Interviewer: A catalytic cysteine, set in a loop among arginines, marks this site on arsenate reductase. The target sequence is: MQIYHNPRCSKSRTALEQAEAFAEKQGESLEVIEYLKTPPTLAELKTLAKQLDTPLRSLVRENEDEYAQLNLAAASDDALLKAIAEHPKLLQRPVLVRDGKATIGRTPEALDAFLK

The starting antibody Fv, heavy and light, is: VH: QVQLVQSGAEVKKPGASVKVSCKASGYTFTSYEMHWVRQAPGQGLEWMGTIVYSRSFINYAQKFQGRVSMTRDTSTSTVYMELSSLRYEDTAVYYCARKISGDLRSADGPMPTGLDYWGQGTLVTVSS VL: QSVLTQPASVSGSPGQSITISCTGTSSSNIDIDDVSWYQQHPGKAPKLMIYEVSKRPSGVSSRFSGSKSGNTASLTISGLQAEDEADYYCFSETDDDDDVFGGGTKLTVL

Co-folded model of the target and the binder:
């Protein structure tokens, strides 16, 4: 299992704690990806987008300055992924990945549905 | 029955350091984040930083980078905040405050995500 | 200066409703969906009144409610009482910057 994590984000820390508890219970490993230090490549982002259970635009943080500066509201899906690759702050977090599926773990409901 | 008990008031000279303790009881210490917040006389609340147990992650407020150090001792369920190179404007009440970082659906019932329990405060006075 | 702007003071009469605003300012990436509110009486530690914008902890009166609209969170106190006279702070965790309290609002009950 993987988590795309920002330690400065409270929701990302909450999801990490739950993912760690779940991984220990299942006897599986958890890879923590601090994506601001080790940015995902465009290829990795394309894979993540295919695994996601929500629209791809949900991977993009709309309150970042780069969102407005790059006019991402009008951008195609490919342009969004390229923007995230070039500006990792744009990535919505946390993102949990398990068994070829991914979710944005920002709510208890999303975490419960994914970590079962 | 959750309690955060802080060390007593201190008087320090400019340029000294102070170390404030916050002893936690009544909960699983390692399941919660601890925040430090200060309040100068007649002023508002000022966030100083967060210490997170699970990854030894510490996030200091930019204003205090290089002067603040936060540590923990899980064997005594105690968090420490040390502020160095003290100035007159560091005169304040210093609080520890708990925030949930563990299982949100524990058998202990609904868990708030705000700073739900606060220490009594520690007055640090910087004077010559 | 705080990236969360609150009015410096508000006042109301017993029985009235009042609202305290908390607005994100400048380039900060505030999570308006994770705002909490604190009440502080003189000489006391703050008390959590509202978390996650609108949720009340156990033991907090239903006279306290929270809401949001756009980049503004609001605390509403209905049926104003003398004991509500206190300072009120909003708090939000920012993503790539410091966590932040609003500047605080002194509520006076006249």
């Amino acid at each position: 299992m993987q988590i795309y994590h920002n330690p400065r984000c409270s929701k990302s820390r909450t999801a990490l704690e739950q993912a760690e508890a779940f991984a220990e219970k299942q006897g599986e490993s958890l890879e923590v990806i601090e994506y601001l230090k080790t940015p995902p490549t465009l290829a990795e982002l394309k894979t993540l987008a295919k695994q996601l259970d929500t629209p791809l635009r949900s991977l993009v943080r709309e309150n970042e300055d780069e969102y407005a500066q790059l006019n991402l509201a009008a951008a195609s899906d490919d342009a969004l992924l390229k923007a995230i690759a070039e500006h990792p702050k744009l990535l919505q977090r946390p993102v949990l990945v398990r068994d070829g599926k991914a979710t944005i773990g920002r709510t208890p409901e999303a975490l419960d549905a994914f970590l079962k | 029955q959750v309690q955060l008990v802080q060390s007593g008031a201190e008087v320090k000279k400019p340029g000294a350091s102070v170390k404030v303790s916050c002893k936690a009881s009544g909960y699983t210490f390692t399941s919660y984040e601890m925040h430090w917040v200060r309040q100068a006389p007649g002023q508002g609340l000022e966030w100083m930083g967060t210490i997170v147990y699970s990854r030894s992650f510490i996030n200091y407020a930019q204003k205090f980078q290089g002067r603040v150090s936060m540590t923990r001792d899980t064997s005594t369920s105690t968090v420490y905040m040390e502020l160095s190179s003290l100035r007159y404007e560091d005169t304040a009440v210093y609080y520890c405050a708990r925030k949930i970082s563990g299982d949100l659906r524990s058998a202990d019932g609904p868990m708030p995500t705000g700073l739900d329990y606060w220490g009594q405060g520690t007055l640090v006075t910087v004077s010559s | 200066q705080s990236v969360l702007t609150q009015p410096a003071s508000v006042s109301g009469s017993p029985g009235q409703s009042i609202t305290i605003s908390c607005t994100g300012t400048s380039s900060s990436n505030i999570d308006i969906d994770d705002v909490s509110w604190y009440q502080q009486h003189p000489g006391k530690a703050p008390k959590l009144m509202i978390y996650e914008v609108s949720k009340r902890p156990s033991g907090v009166s239903s006279r306290f409610s929270g809401s949001k609209s756009g980049n503004t969170a609001s605390l509403t106190i209905s049926g104003l009482q003398a004991e509500d006279e206190a300072d009120y702070y909003c708090f939000s965790e920012t993503d790539d910057d410091d966590d932040v309290f609003g500047g605080g609002t002194k509520l006076t009950v006249l």

How should we read the results?

Designer: Structures and outcomes alike are computed, so every shift in binding is a model's estimate, never a measurement. Numbering runs sequentially along each chain. Binder residues are marked heavy or light; all others are the target's.

Interviewer: What about heavy F57M with light D34E and D97E?

Designer: Heavy F57, in CDR-H2, rests against P7; light D34 and D97 graze K11 and R8. The candidate scores below the start. The model cannot place it reliably, so the cause is unclear.

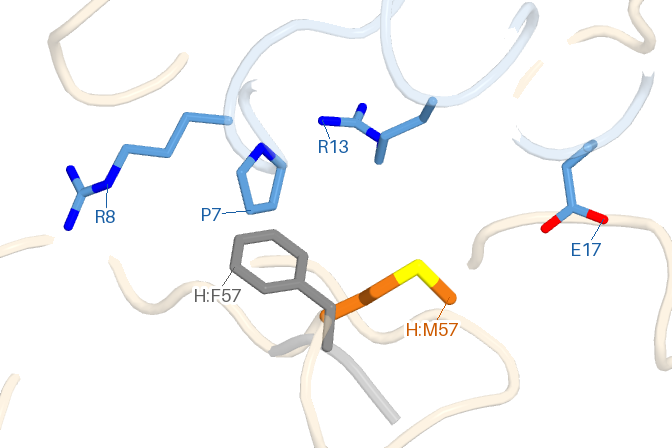
Heavy F57M overlaid on the earlier pose near P7 and R13, with old side chains gray, new ones orange and target residues blue. Only one of the repeated predictions is pictured each time, with dashes for its possible hydrogen bonds; the text goes by what most predictions agree on, which may be fewer bonds.

Interviewer: And heavy D103W alone?

Designer: This CDR-H3 aspartate only brushes Q18. The change is predicted to boost binding, making a new lead. The pose shifts, and the tryptophan lies against T14, T107, P108 and L111, its backbone hydrogen-bonding to Q18. Covering that partly nonpolar patch probably outweighs the salt bridges light D95 loses.

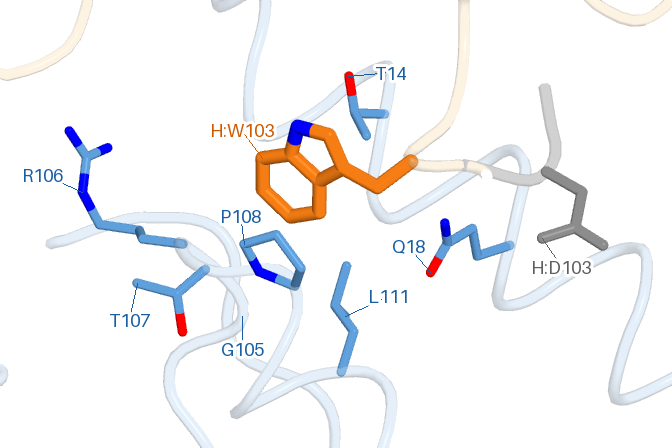
Heavy D103W near T14, T107, P108 and L111, with the old binder overlaid on the new pose.

Interviewer: How about heavy S54R and S101R with light D33W and D97W?

Designer: Heavy S54 skims E17, which heavy S101 touches while its backbone bonds to T14. Light D33 grazes K11; light D97 contacts N6, R8 and C9 and pairs with R93. Predicted affinity is far lower than the current lead's. No dependable pose emerges, but removing acids beside basic residues may hurt.

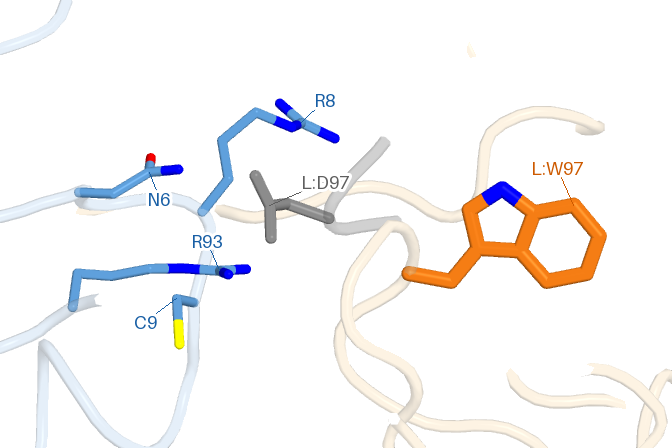
Light D97W beside N6, R8, C9 and R93.

Interviewer: Suppose heavy S54K comes with heavy F57Y.

Designer: The serine hardly reaches E17, and the phenylalanine sits against P7 and R13. The pair outperforms in silico and is carried forward. The lysine forms a salt bridge with E17; the tyrosine keeps P7, touches L16 and hydrogen-bonds to H5. Either could explain the gain.

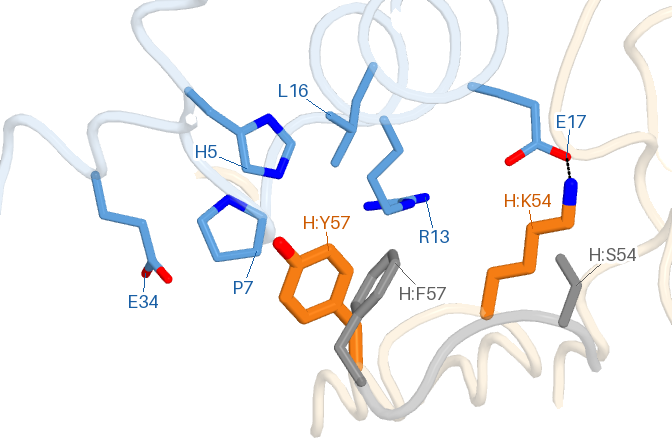
Heavy F57Y and S54K with H5, P7, L16 and E17.

Interviewer: What of heavy K99S with light D33Q, E93Y and D95E?

Designer: Heavy K99 brushes S10, and light D33 brushes K11. In CDR-L3, light E93 touches C9, hydrogen-bonds to S10 and pairs with R93, while light D95 lies near the like-charged E64 and D65. The set is predicted to diminish binding sharply. Its placement is uncertain, though losing the glutamate's bonds is a plausible cause.

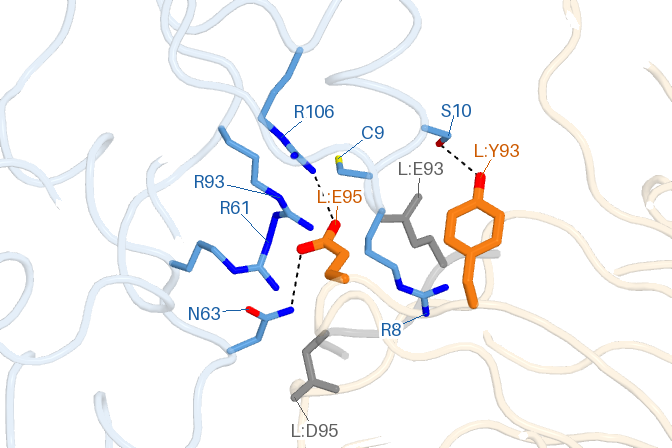
Light D95E and E93Y near C9, S10, R61 and R93.

Interviewer: And heavy G102I, P110Y, T113Y and G114T, all in CDR-H3?

Designer: Heavy G102 skims T14, E17 and Q18; the others make no lasting contact. This candidate scores far above the current lead and replaces it. Heavy I102 leans on E17, and heavy Y110 meets P108 and hydrogen-bonds to D112. Heavy Y113 lies against K11 and T14, bonding to T14 and the backbone of S10 and K11. Heavy T114 stays unengaged. Larger side chains apparently reach unused surface, though none can be credited individually.

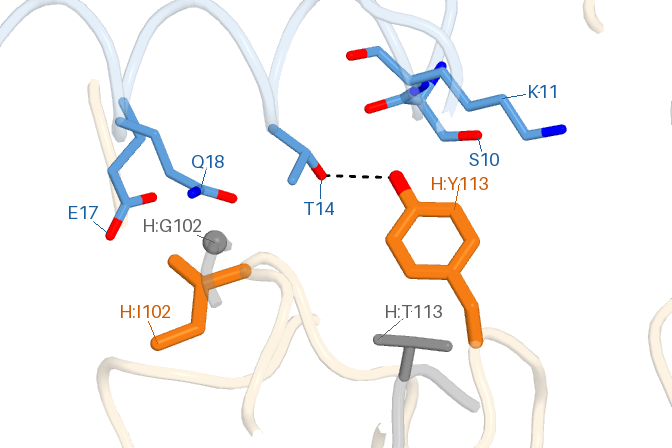
Heavy T113Y and G102I along S10, K11, T14 and E17.

Interviewer: How do heavy N59W, I102H and Y113T fare with light I30H?

Designer: Heavy N59 hydrogen-bonds to R8, heavy I102 and Y113 hold the contacts just described, and light I30 grazes N63. Together the changes are predicted to be strongly deleterious. The tryptophan reaches P7, R8 and R13, but both histidines make only glancing contact and the threonine none that lasts. Losing the tyrosine's network probably matters.

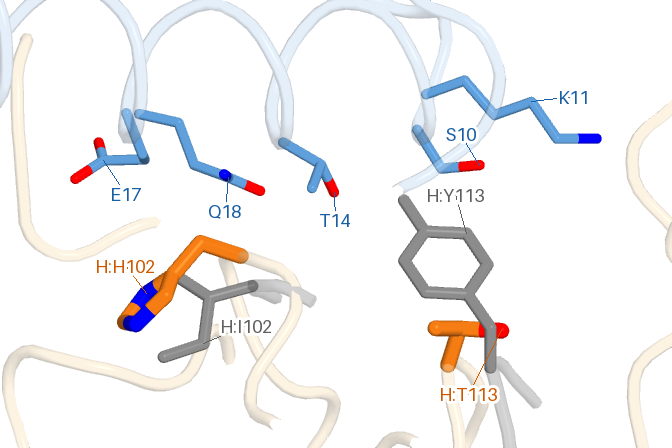
Heavy Y113T and I102H beside S10, K11, T14 and E17.

Interviewer: What happens with heavy L104I and A107P plus light D31G?

Designer: Neither heavy residue steadily touches the target; light D31, in CDR-L1, pairs with R106. Predicted affinity is higher, and this becomes the current lead. The glycine merely brushes N63, and the heavy replacements remain unengaged. Elsewhere, heavy W103 gains K11, heavy Y113 lies closer against S10, and light I32 meets N63. The loops may settle better; the changed residues' own contacts don't explain it.

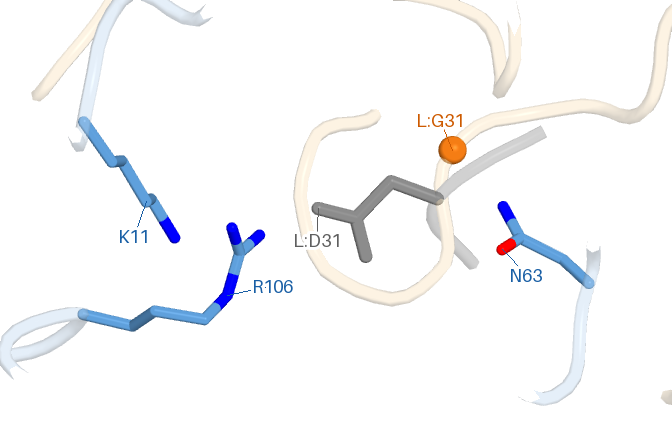
Light D31G near K11, N63 and R106.

Interviewer: And heavy S101T and I102N with light N29L?

Designer: Heavy S101 bonds to T14 through its backbone, heavy I102 covers E17 and Q18, and light N29 hydrogen-bonds to the backbone of N63. The candidate underperforms badly in silico. The threonine touches E17 and the leucine N63, without those bonds, while the asparagine hardly engages. The pose shifts and heavy R105 loses its bridge to D112, so the damage may be distributed.

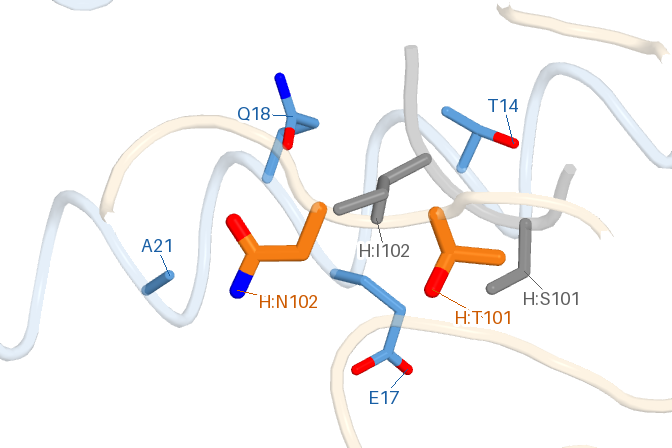
Heavy I102N and S101T with T14, E17 and Q18.

Interviewer: What about heavy Y57L with light I32L and D33L?

Designer: Heavy Y57 rests on P7 and R13, light I32 touches N63, and light D33 now bridges K11 and R106. This scores far below the current lead. Heavy L57 keeps only R13, light L32 disengages, and light L33 just grazes R106. Lost ring contact and charge pairing could both contribute.

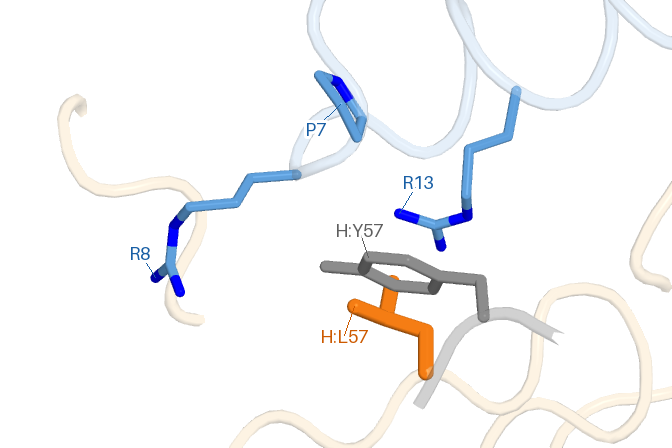
Heavy Y57L beside P7, R8 and R13.

Interviewer: Consider heavy E33D and R105Q.

Designer: Heavy E33, in CDR-H1, forms a salt bridge with R13, and heavy R105 with D112. Predicted affinity is much lower, with no trustworthy pose. Aspartate may be too short, and glutamine lacks the charge; the effects cannot be separated.

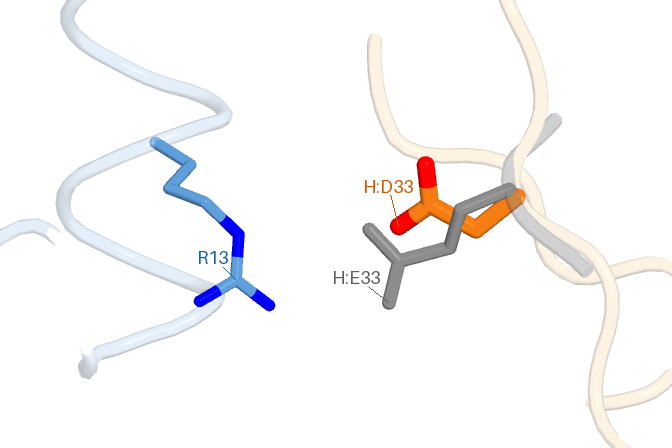
Heavy E33D next to R13.

Interviewer: How about heavy R55W, Y57R and Y110F with light G31F?

Designer: Heavy R55 touches L16 and pairs with E20. The tyrosines hold P7 and R13, and P108 and D112, respectively; light G31 skims N63. The combination is predicted to diminish binding greatly. The tryptophan covers L16 and E20 without a salt bridge, the arginine scarcely reaches P7, and heavy F110 keeps P108 but cannot bond to D112. Light F31 meets N63, apparently too little compensation.

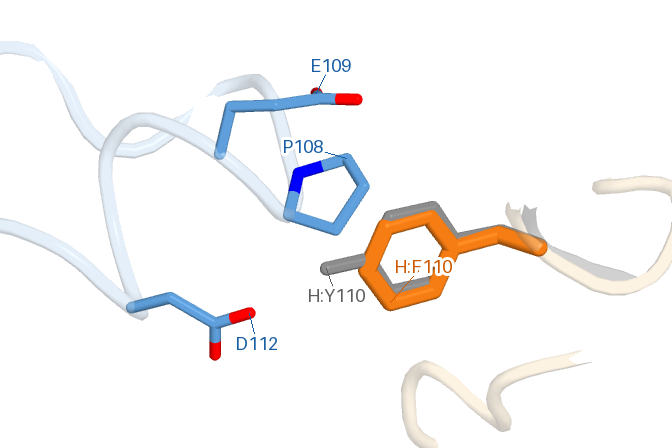
Heavy Y110F near P108, E109 and D112.

Interviewer: And light D33Y by itself?

Designer: The aspartate pairs with K11 and R106. Replacing it is predicted to be deleterious. The tyrosine lies against R61 and N63 instead, and nearby hydrogen bonds disappear. As a lone change, it suggests that charge serves better here than bulk.

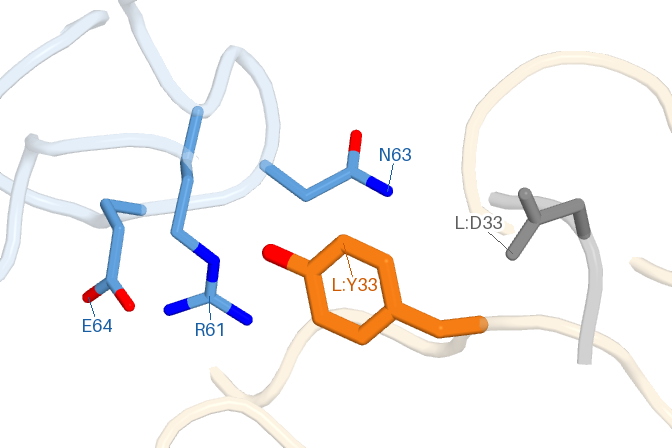
Light D33Y near R61, N63 and E64, with the old binder overlaid on the new pose.

Interviewer: What of heavy Y57K with light E93A?

Designer: The tyrosine contacts P7 and R13; the glutamate hydrogen-bonds to the side chain and backbone of S10. The pair underperforms in silico. The lysine only brushes P7 and the alanine holds nothing, so either loss could be responsible.

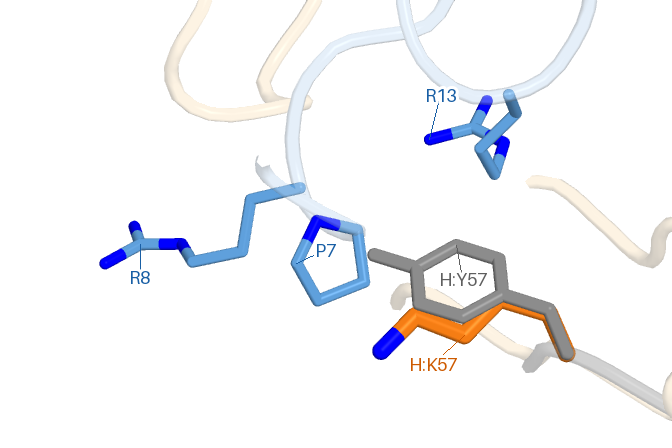
Heavy Y57K beside P7, R8 and R13.

Interviewer: Which design comes out best overall?

Designer: The one carrying heavy S54K, F57Y, G102I, D103W, L104I, A107P, P110Y, T113Y and G114T with light D31G. It scores far above the start, with a confidently modelled interface: VH: QVQLVQSGAEVKKPGASVKVSCKASGYTFTSYEMHWVRQAPGQGLEWMGTIVYKRSYINYAQKFQGRVSMTRDTSTSTVYMELSSLRYEDTAVYYCARKISIWIRSPDGYMPYTLDYWGQGTLVTVSS VL: QSVLTQPASVSGSPGQSITISCTGTSSSNIGIDDVSWYQQHPGKAPKLMIYEVSKRPSGVSSRFSGSKSGNTASLTISGLQAEDEADYYCFSETDDDDDVFGGGTKLTVL

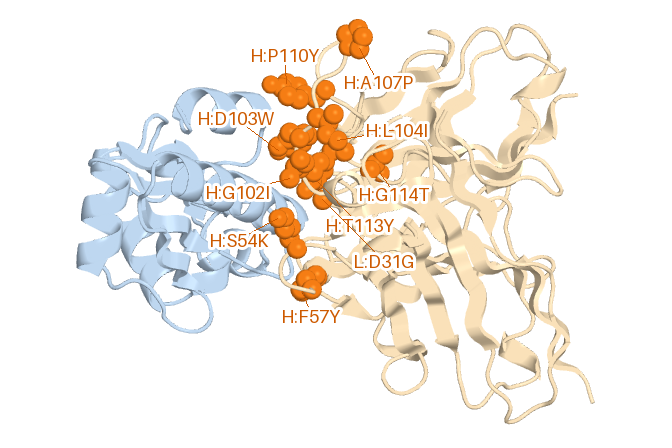
The final complex, target pale blue and binder pale orange, with side chains that differ from the start as orange spheres.

Interviewer: So what does this target want?

Designer: The predictions favor large CDR-H3 side chains across the helices: heavy W103 over T14 and P108, heavy I102 against E17, and heavy Y110 and Y113 combining ring contact with hydrogen bonds. They also favor an aromatic at heavy 57, beside P7.

Around these, they favor matched charges: heavy K54, R55 and R105 facing E17, E20 and D112; heavy E33 facing R13; light D33 between K11 and R106; and light D97 and D98 by R93 and R8. Light E93 holds S10. Avoid shrinking the aromatics or stripping these polar partners, although light D31 is dispensable. Only heavy D103W and light D33Y appear alone, so the rest is inferred from combinations.